Questions on an antibody against a Panagrolaimus C-type lectin domain protein

The target is a C-type lectin domain-containing protein from Panagrolaimus, possibly shown as one domain only.
Target sequence: MFIQLFVLFYSALFVLSSNTCPSESFSWQNYCLFFNSTALDFSSAQFSCREIQGNLVSIHDAFYNAILTENALKQFQQINNNSTDFWIGAKTVGWDDVWIWVDGTNLNYSDWRNGEPNTGMEKGAALSWIDGYWSAHNIYDSKPFVCELSKQLFAAAAITTSIKEPEEI
Starting antibody, heavy and light variable domains, each numbered sequentially: VH: QVQLVQSGAELKKPGASVKLSCKASGYTSTRYSVSWVKQATGQGLEWIGEIYANTGRTYYNEKFKGRATLTADKSTSTAYMELRSLRSEDSAVYFCARRSIDTGEEIWGTGTTVTVSS VL: DIQMTQSPSSLSASVGDRVTITCKASDHIYNSLAWYQQKPGQAPRLLISGASYLQTGVPSRFSGSGTGKDYTLTISSLQPEDFATYYCQQGSGVSRTFGGGTKVEIK

Co-folded model of the target and the binder:
């Protein structure tokens, strides 16, 4: 009993120091990026990311934008032949067309296509894997999406799931 | 092994332009960015701008915007920086650095010395 | 523009010492921070990206930490080859900004 719990605890600590990501995700520095080809509306996409302890991606620099663009091209182009962009974690709130990241980080970087964002309520940002620019879309449109997960938070979530579901005989 | 070969030293008069090159030797993809960095003698590092070879997109330090132009030739794996309307304070070593979009690996050129004197 | 305040500007240390260098950003940079080493007459060398991600071939005595605005480079046991100038660089947003540098000198 105590030895098995102690081994599980040490195994969890070892996982916390791991740089690996689950299959179907892209490892980037201290993050795992999950490129989900299922087309969902913005809220459903964000909810899907929350179920794995992540958020729709927030983008704070041009190099990360390029990473997302290039990998989205690889992951989505063959599967989503009618689509050219995917949801990122920026949406409008309130009456003043204020944009926020859904993870609560400051929106200090943007890469809007010329003429974007168009005005209106209930808009989400999508990143094109064709040209790397952002455009604003109705949040009820269905698009593929990318979740951002911290490697540390992902490892912690895996420990919690293992603890909460013990073997019952 | 990829190496960055930068063009040779330049001696210029005030008001002239200079165009520096940065060539990756060996095989390269188009999935990279090239940053340009200035270092005057005895001074720190100053970022000038960055170009993304895969898209052709450029980003500039506001201080150099309007005087610096970054370009890239994907077929030759060569990035260029043109600096116009040169001043004596533009005398410096200019480095290029390439960063892989796939891996994040970064390599640096050895620098090009530009001297601006009347 | 995000300003980077790097401290100290210089320090003297002996081989085997633990060295700590700090950078403070004027705004949140979300771990978009790199640490560079530069020796006289050479190009900068990337040591750490993403605040804490050690580059291939960089000795494990180098480590980076921090979040938000406050970041630290640590050399756990200084070696003769580590006497150099160190720079942080933030890459958040559309521009990049270097700190002023820290010269690490032999005592």
């Amino acid at each position: 009993m105590f030895i098995q719990l102690f081994v599980l605890f040490y195994s969890a600590l070892f996982v916390l120091s791991s740089n690996t990501c689950p299959s179907e995700s892209f490892s980037w520095q201290n993050y795992c990026l999950f490129f989900n080809s299922t087309a969902l509306d913005f809220s459903s996409a964000q909810f899907s990311c929350r179920e794995i302890q992540g958020n729709l991606v927030s983008i704070h620099d041009a190099f990360y934008n390029a990473i997302l663009t290039e990998n989205a091209l690889k992951q989505f182009q063959q599967i989503n032949n009618n689509s050219t962009d995917f949801w990122i974690g920026a949406k409008t709130v309130g009456w003043d067309d204020v944009w926020i990241w859904v993870d609560g980080t400051n929106l200090n970087y943007s890469d809007w296509r010329n003429g974007e964002p168009n005005t209106g309520m209930e808009k989400g940002a999508a990143l094109s894997w064709i040209d790397g620019y952002w455009s604003a879309h109705n949040i009820y449109d269905s698009k593929p999406f990318v979740c951002e997960l911290s490697k540390q938070l992902f490892a912690a979530a895996a420990i919690t799931t293992s603890i909460k579901e013990p073997e019952e005989i | 092994q990829v190496q960055l070969v930068q063009s040779g030293a330049e001696l210029k008069k005030p008001g002239a332009s200079v165009k520096l090159s940065c060539k990756a030797s060996g095989y390269t993809s188009t999935r990279y960015s090239v940053s340009w960095v200035k270092q005057a003698t005895g001074q720190g590092l100053e970022w000038i701008g960055e170009i993304y070879a895969n898209t052709g997109r450029t980003y500039y330090n506001e201080k150099f915007k309007g005087r610096a132009t970054l370009t890239a030739d994907k077929s030759t794996s060569t990035a260029y920086m043109e600096l116009r309307s040169l001043r004596s304070e533009d005398s410096a070593v200019y480095f290029c650095a390439r960063r892989s979009i796939d891996t994040g690996e970064e390599i640096w050129g050895t620098g090009t010395t530009v001297t601006v004197s009347s | 523009d995000i300003q980077m305040t790097q401290s100290p500007s210089s320090l003297s240390a002996s081989v085997g010492d633990r060295v700590t260098i700090t950078c403070k950003a004027s705004d949140h940079i979300y771990n978009s921070l790199a640490w560079y080493q530069q020796k006289p007459g050479q190009a900068p060398r990337l040591l750490i990206s993403g605040a804490s991600y050690l580059q291939t071939g960089v000795p494990s005595r180098f480590s980076g930490s921090g979040t938000g605005k406050d970041y630290t480079l640590t050399i756990s046991s200084l070696q003769p080859e580590d006497f150099a100038t160190y720079y942080c660089q933030q890459g958040s947003g559309v521009s990049r900004t270097f700190g002023g540098g820290t010269k690490v000198e032999i005592k």
Nothing here has been measured in a lab: the structures are computed, and each effect is called from how well a structure prediction model rates the interface.

1. Light Val94, in CDR-L3, lies against target Tyr109. Where does the light Val94 to Glu variant land relative to the starting antibody? Prediction: Far above it, so this candidate becomes the current lead. Glu94 still rests on target Tyr109. Elsewhere, heavy Arg57 gains a hydrogen bond to the backbone of target Asp131, and light Tyr30 now also packs against target Asn108. A likely reason is that a polar side chain suits this position better than a purely greasy one.

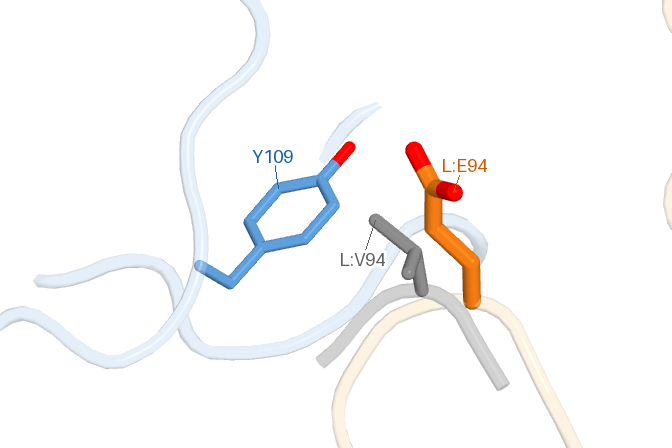
Light Val94 to Glu beside target Tyr109, with the old side chain gray, the new one orange and the target blue. Here and below, any dashes link polar atoms that lie close in one sampled model; the discussion ignores those that don't recur across predictions.

2. Light Gly91, in CDR-L3, only grazes target Asp61. Any binding benefit from light Gly91 to Ser? Prediction: None. It's a liability, and the current lead stays in place. Ser91 makes only slight contact with target His60 and Asp61. So small a change in contacts doesn't explain the drop.

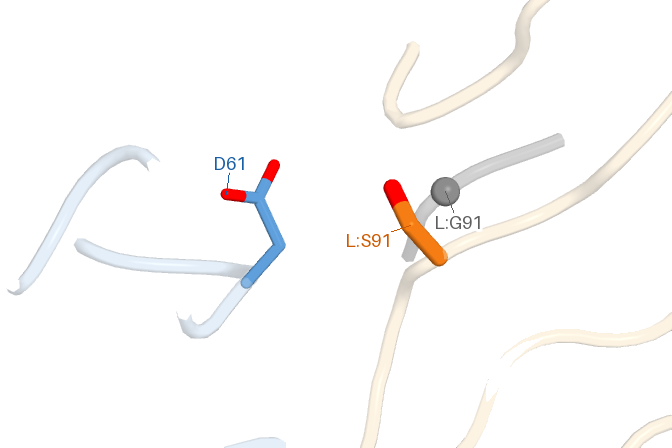
Light Gly91 to Ser, with target Asp61.

3. This candidate combines heavy Arg31 to Lys and Ser33 to Val, both in CDR-H1, with light Tyr30 to Ser and Ser32 to Arg, both in CDR-L1. Heavy Arg31 forms a salt bridge with target Glu70, hydrogen-bonds to its backbone and lies along Lys74, despite the like charge. Heavy Ser33 just reaches target Phe63. Light Tyr30 covers target His60, Thr105, Asn106 and Asn108, while light Ser32 hydrogen-bonds to target Asp61. Predict the outcome on complex formation with the target. Prediction: Complex formation is strongly disfavoured, and the current lead is kept. The model gives no reliable pose, so there are no new contacts to read. Serine cannot replace the broad aromatic surface of Tyr30, which may contribute, but the four effects can't be separated.

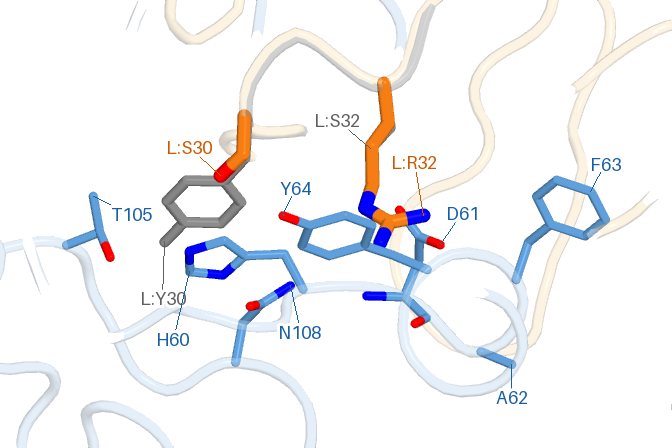
Light Tyr30 to Ser and Ser32 to Arg, laid onto the earlier design's pose, near target His60, Asp61 and Asn108.

4. I'm planning to introduce heavy Tyr52 to Leu (CDR-H2) with light Tyr30 to Ser (CDR-L1), Ser49 to Asn (framework) and Ser92 to Arg (CDR-L3). Heavy Tyr52 sits on target Phe63 and Ala66 and hydrogen-bonds to the Phe63 backbone. Light Tyr30 covers the same four target residues as before, light Ser49 brushes target Gln29, and light Ser92 hydrogen-bonds to target Asn108 and the His60 backbone. What happens to binding? Prediction: Binding decreases sharply, and the current lead stands. Again no dependable pose emerges. One plausible factor is that arginine is far bulkier than the serine it replaces at light 92, though no single substitution can be blamed.

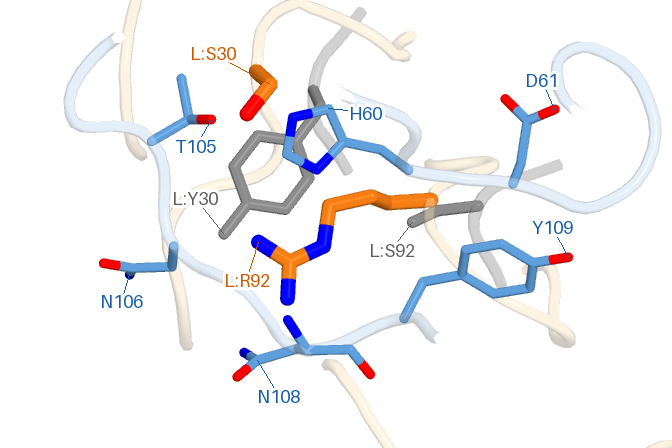
Light Tyr30 to Ser and Ser92 to Arg, with target His60, Asn106, Asn108 and Tyr109.

5. Four substitutions arrive together: heavy Tyr59 to Asn (CDR-H2), heavy Asp102 to Pro (CDR-H3), light Gly50 to Ser (CDR-L2) and light Gly93 to Tyr (CDR-L3). Heavy Tyr59 rests on target Ala62, and heavy Asp102 forms a salt bridge with target Lys74. Light Gly50 makes a backbone hydrogen bond to target Asn30, and light Gly93 pairs backbone to backbone with target His60 and Ala62. What consequence does this have for the binding of the antibody to the target? Prediction: Binding becomes much weaker, and the current lead is unchanged. Light Ser50 adds a hydrogen bond to target Gln29, and light Tyr93 engages target Asn108, but the Gly93 backbone pairing is gone. So is the salt bridge, since proline carries no charge. That loss probably matters, though the set doesn't isolate it.

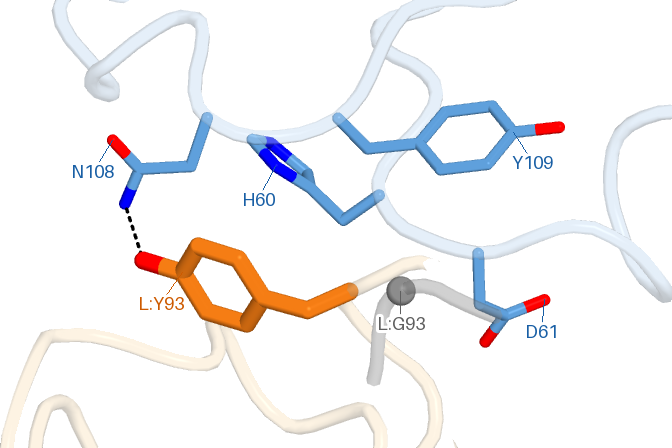
Light Gly93 to Tyr, with target His60, Asp61, Asn108 and Tyr109.

6. Light Ser49, a framework residue, makes slight contact with target Gln29. What happens to binding in the light Ser49 to Tyr variant? Prediction: It likely goes down, by a wide margin, and the current lead remains. Tyr49 presses on target Gln29, while light Gly50 and Ser52 both lose their hydrogen bonds to target Asn30. The likely cause is size: a large ring seems to crowd a spot that holds a small residue.

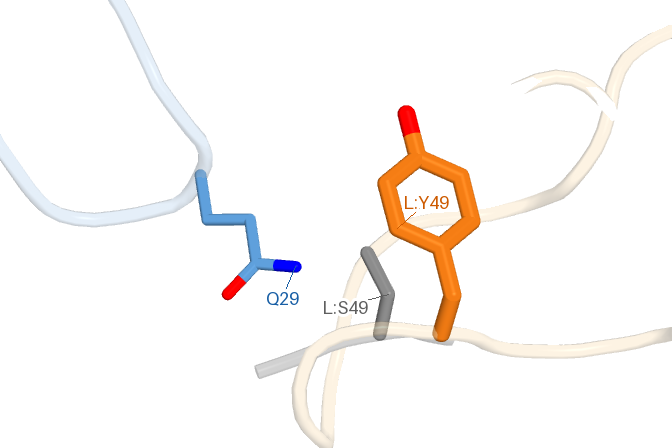
Light Ser49 to Tyr beside target Gln29.

7. The same light Ser49, still only brushing target Gln29, is now trimmed. Where does the light Ser49 to Gly variant land relative to the current lead? Prediction: Above it, so this candidate takes over as the current lead. Gly49 just touches target Gln29 and Asn30. Further away, heavy Arg31 gains a hydrogen bond to target Asn71, and heavy Trp47 and Glu50 now reach target Phe63, while heavy Tyr52 loses its hydrogen bond to the Phe63 backbone. Less bulk at light 49 may let the chains settle better.

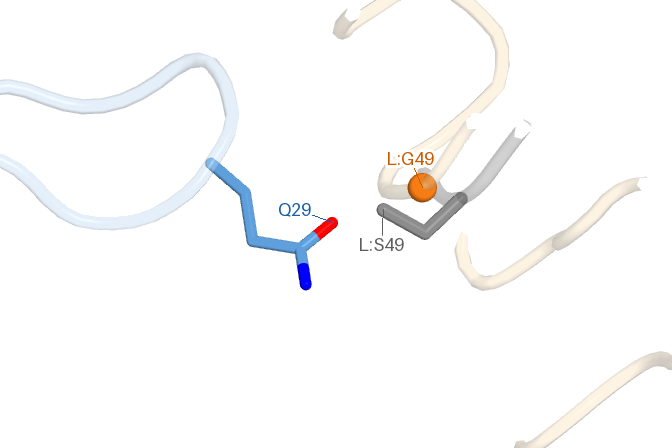
Light Ser49 to Gly beside target Gln29.

8. This candidate carries heavy Tyr52 to Phe (CDR-H2), heavy Arg99 to Leu (CDR-H3), light Tyr53 to Thr (CDR-L2) and light Gly91 to Ser (CDR-L3). Heavy Tyr52 lies on target Phe63 and Ala66, heavy Arg99 has no steady contact, light Tyr53 rests on target Gln29, and light Gly91 grazes target Asp61 and Phe63. Any binding benefit from the set? Prediction: Yes, a predicted benefit, and all four substitutions pass into the new current lead. Heavy Phe52 keeps its predecessor's contacts, and heavy Leu99 now meets target Trp28. Light Thr53 hydrogen-bonds to the backbone of target Gln29 and Asn30, and light Ser91 packs against target Phe63. Greasy Leu99 against an aromatic ring is a sensible match, but the gain belongs to the group. Ser91 alone lowered the prediction in an earlier lead.

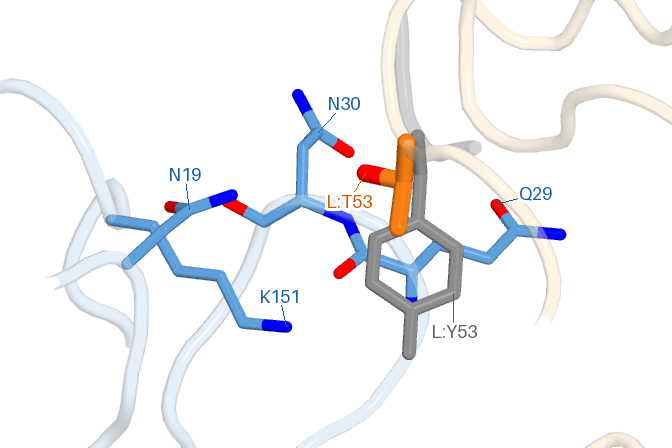
Light Tyr53 to Thr, with target Asn19, Gln29, Asn30 and Lys151.

9. Light Glu94 now lies against target Ala62 and Tyr109. Predict the outcome of light Glu94 to Asn on complex formation with the target. Prediction: Complex formation is left about as it was, so the current lead keeps Glu94. Asn94 makes only light contact with target Ala62, Phe63 and Tyr109. Light Tyr30 picks up target Thr105, while light Thr53 loses its hydrogen bond to the Asn30 backbone. Asparagine is polar but uncharged, so a negative charge here is probably not essential.

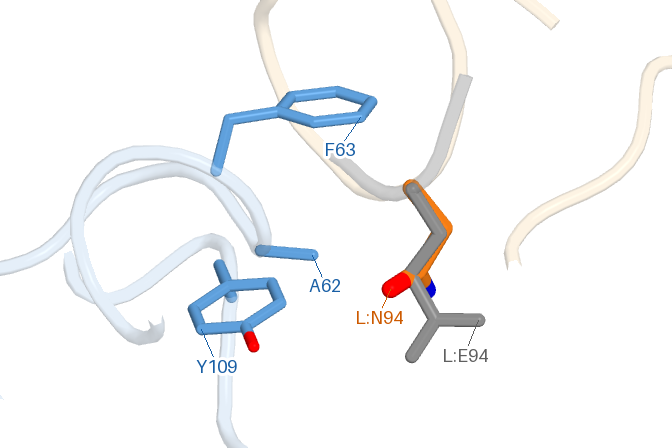
Light Glu94 to Asn, with target Ala62, Phe63 and Tyr109.

10. I'm planning to introduce heavy Glu50 to Val (CDR-H2), heavy Ser100 to Phe and Asp102 to Val (both CDR-H3), and light Gly49 to Asn (framework). Heavy Glu50 lies on target Phe63, heavy Ser100 skims target Trp28, heavy Asp102 holds its salt bridge with target Lys74, and light Gly49 skims target Gln29. What happens to binding? Prediction: Binding decreases greatly, and the current lead holds. Val50 stays on target Phe63, Phe100 finds no steady partner, and Asn49 hydrogen-bonds to target Gln29. Val102 has only slight contact with target Asn71. Valine cannot form the salt bridge to Lys74, a probable part of the loss, but the substitutions come as a package.

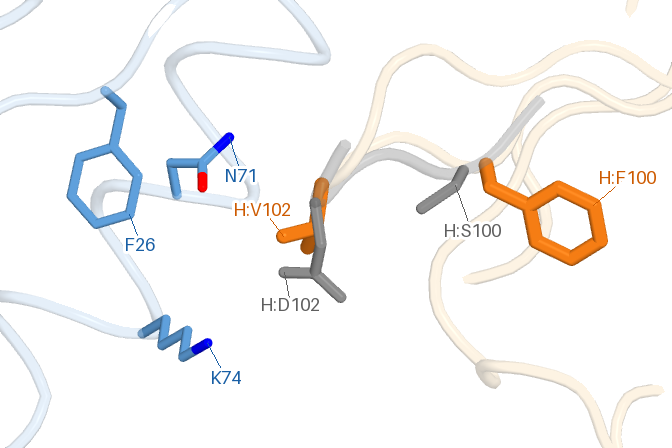
Heavy Asp102 to Val and Ser100 to Phe, with target Phe26, Asn71 and Lys74.

11. Here heavy Arg31 becomes Ile (CDR-H1), heavy Gly104 becomes Leu (CDR-H3), light Tyr30 becomes His (CDR-L1) and light Gly50 becomes His (CDR-L2). Heavy Arg31 hydrogen-bonds to target Asn71 and the Glu70 backbone and lies along Lys74. Heavy Gly104 skims target Trp28, light Tyr30 covers target His60 and Asn108, and light Gly50 skims target Gln29 and Asn30. What consequence does this have for the binding of the antibody to the target? Prediction: Binding becomes much weaker, and the current lead is retained. The antibody shifts on the target. Ile31 only packs against Glu70, Leu104 covers Trp28 and Ile67, His30 covers His60, Thr105 and Asn106, and His50 meets Gln29 and Tyr31. Isoleucine cannot replace arginine's hydrogen bonds, one possible reason among four changes.

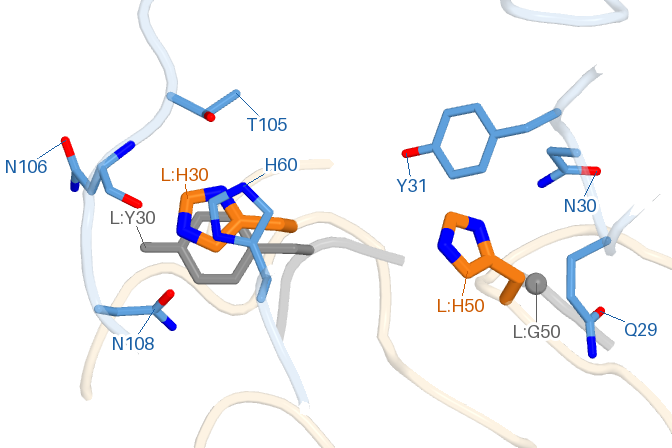
Light Tyr30 to His and Gly50 to His, with target Gln29, Tyr31, His60 and Asn106.

12. The next set is heavy Thr55 to Val (CDR-H2), light Ser52 to Arg (CDR-L2), and light Ser92 to Phe and Arg96 to Lys (both CDR-L3). Heavy Thr55 barely meets target Glu70, and light Ser52 barely meets target Asn30. Light Ser92 hydrogen-bonds to target Asn108 and the His60 backbone, and light Arg96 lies on target Phe63. What happens to binding in this variant? Prediction: It likely goes down, and far down, leaving the current lead in place. The pose moves, and heavy Arg31 loses its hydrogen bonds to target Glu70 and Asn71. Phe92 covers target His60, Asn106 and Asn108 but cannot hydrogen-bond through its side chain, which may hurt. Lys96 has no steady contact. The shares of blame are unknown.

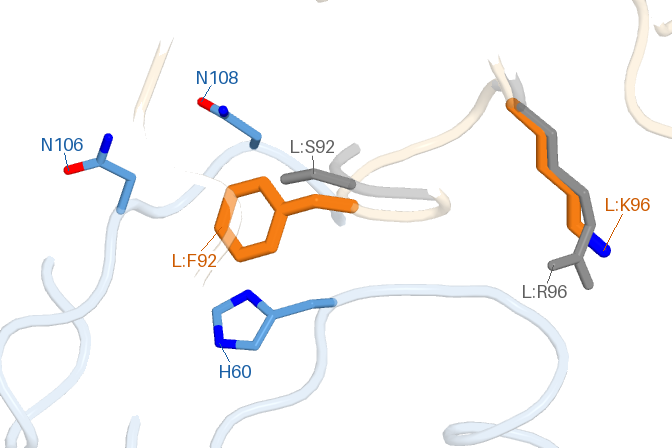
Light Ser92 to Phe and Arg96 to Lys, the old antibody laid onto the new pose, with target His60, Asn106 and Asn108.

13. Light Arg96, in CDR-L3, packs against target Phe63. Where does the light Arg96 to Gln variant land relative to the current lead? Prediction: Far below it, so Arg96 stays. Gln96 has no steady target contact, and the pose shifts. Heavy Arg31 again loses its hydrogen bonds to target Glu70 and Asn71, although heavy Ser33 gains target Phe63 and heavy Tyr59 a hydrogen bond to target Asp111. Glutamine is shorter than arginine, which may be why it no longer reaches Phe63.

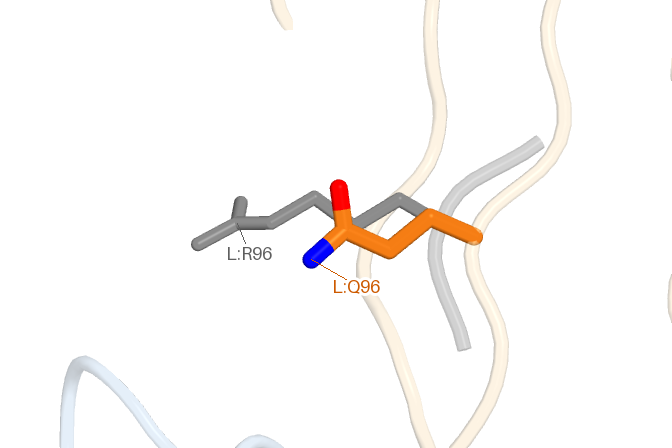
Light Arg96 to Gln, the old antibody laid onto the new pose, with no target residue close enough to be drawn.

14. Heavy Thr103 to Val (CDR-H3) joins light Ser52 to Asp (CDR-L2), Gly93 to Pro and Arg96 to Pro (both CDR-L3). Heavy Thr103 skims target Trp28, light Ser52 skims target Asn30, light Gly93 pairs by backbone with target His60 and Ala62, and light Arg96 covers target Phe63. Any binding benefit from these? Prediction: None. They're a heavy liability together, and the current lead persists. The model cannot place this candidate with confidence. Proline is much stiffer than glycine, so it may not fit the backbone pairing at light 93, but the test doesn't single it out.

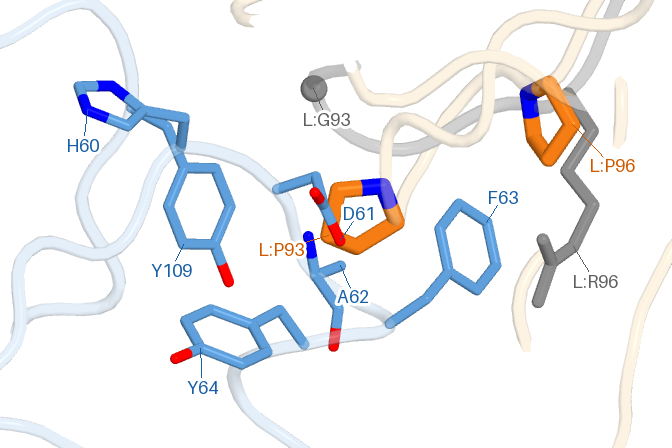
Light Gly93 to Pro and Arg96 to Pro, laid onto the earlier design's pose, near target His60, Ala62, Phe63 and Tyr109.

15. Heavy Phe52 to Tyr (CDR-H2) is combined with light Ser52 to Asp (CDR-L2), Glu94 to Leu and Arg96 to Thr (both CDR-L3). Heavy Phe52 lies on target Phe63 and Ala66, light Ser52 skims target Asn30, light Glu94 rests on target Ala62 and Tyr109, and light Arg96 covers target Phe63. Predict the outcome on complex formation with the target. Prediction: Complex formation is strongly disfavoured, and the current lead survives. No trustworthy pose results. Threonine is much shorter than arginine, so losing the cover over Phe63 is a reasonable suspect, but only a suspect.

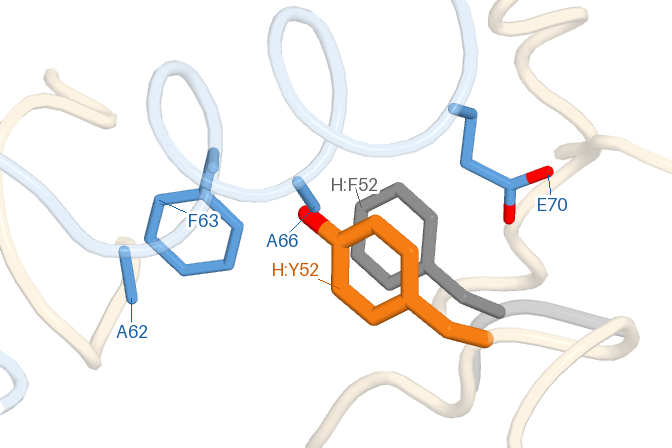
Heavy Phe52 to Tyr, laid onto the earlier design's pose, near target Ala62, Phe63, Ala66 and Glu70.

16. I'm planning to introduce light Glu94 to Tyr, where Glu94 rests on target Ala62 and Tyr109. What happens to binding? Prediction: Binding stays about put, and the current lead keeps Glu94. Tyr94 still packs against target Tyr109 and adds a hydrogen bond to the backbone of target Ser110, but gives up Ala62. The new contact may simply offset the lost one.

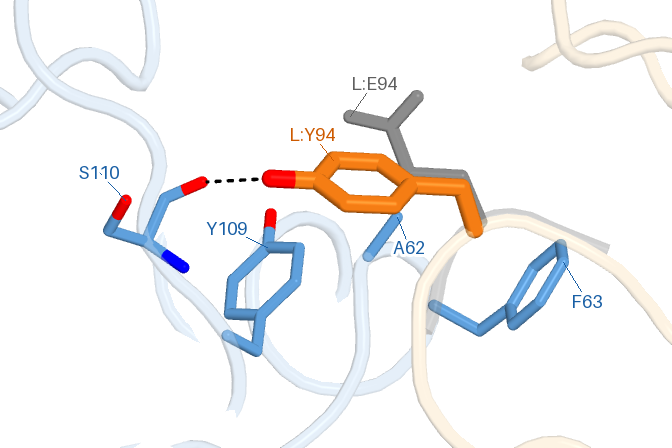
Light Glu94 to Tyr, with target Ala62, Phe63, Tyr109 and Ser110.

The best design overall is the candidate from question 8, predicted to be far better than the starting antibody.
Best design, heavy and light variable domains: VH: QVQLVQSGAELKKPGASVKLSCKASGYTSTRYSVSWVKQATGQGLEWIGEIFANTGRTYYNEKFKGRATLTADKSTSTAYMELRSLRSEDSAVYFCARLSIDTGEEIWGTGTTVTVSS VL: DIQMTQSPSSLSASVGDRVTITCKASDHIYNSLAWYQQKPGQAPRLLIGGASTLQTGVPSRFSGSGTGKDYTLTISSLQPEDFATYYCQQSSGESRTFGGGTKVEIK

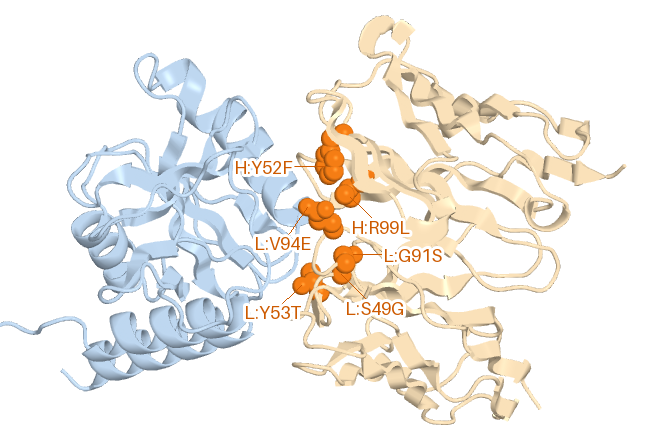
The whole final complex, target pale blue and antibody pale orange, with the side chains that differ from the start as orange spheres.

What does this target want from a binder? The predictions favor a greasy centre ringed by polar and charged contacts. Target Phe63 is the hub, met by heavy Phe52 and light Arg96 among others. Light Arg96 has the clearest support: glutamine alone is costly there, and every set that replaces this arginine also fails in the model. Keep it.

Light 49 calls for the smallest residue, with glycine favored over serine and tyrosine strongly disfavored. Light 94 is more forgiving: glutamate is far better than valine, and asparagine or tyrosine does about as well as glutamate. Leucine there appears only in a failing set.

Other lessons are less certain because substitutions came together. The predictions favor keeping heavy Asp102 to pair with target Lys74, heavy Arg31 for target Glu70 and Asn71, light Tyr30 as a broad aromatic, light Ser92 as a small hydrogen-bonding residue, and light Gly93 for its backbone pairing. Heavy Leu99 beside target Trp28 and light Thr53 at target Gln29 and Asn30 belong to a favored set. Light Ser91 does too, though it looked harmful alone in an earlier lead. Heavy Asn54, Arg57 and Ile101 contact the target but were never varied, so their importance is untested.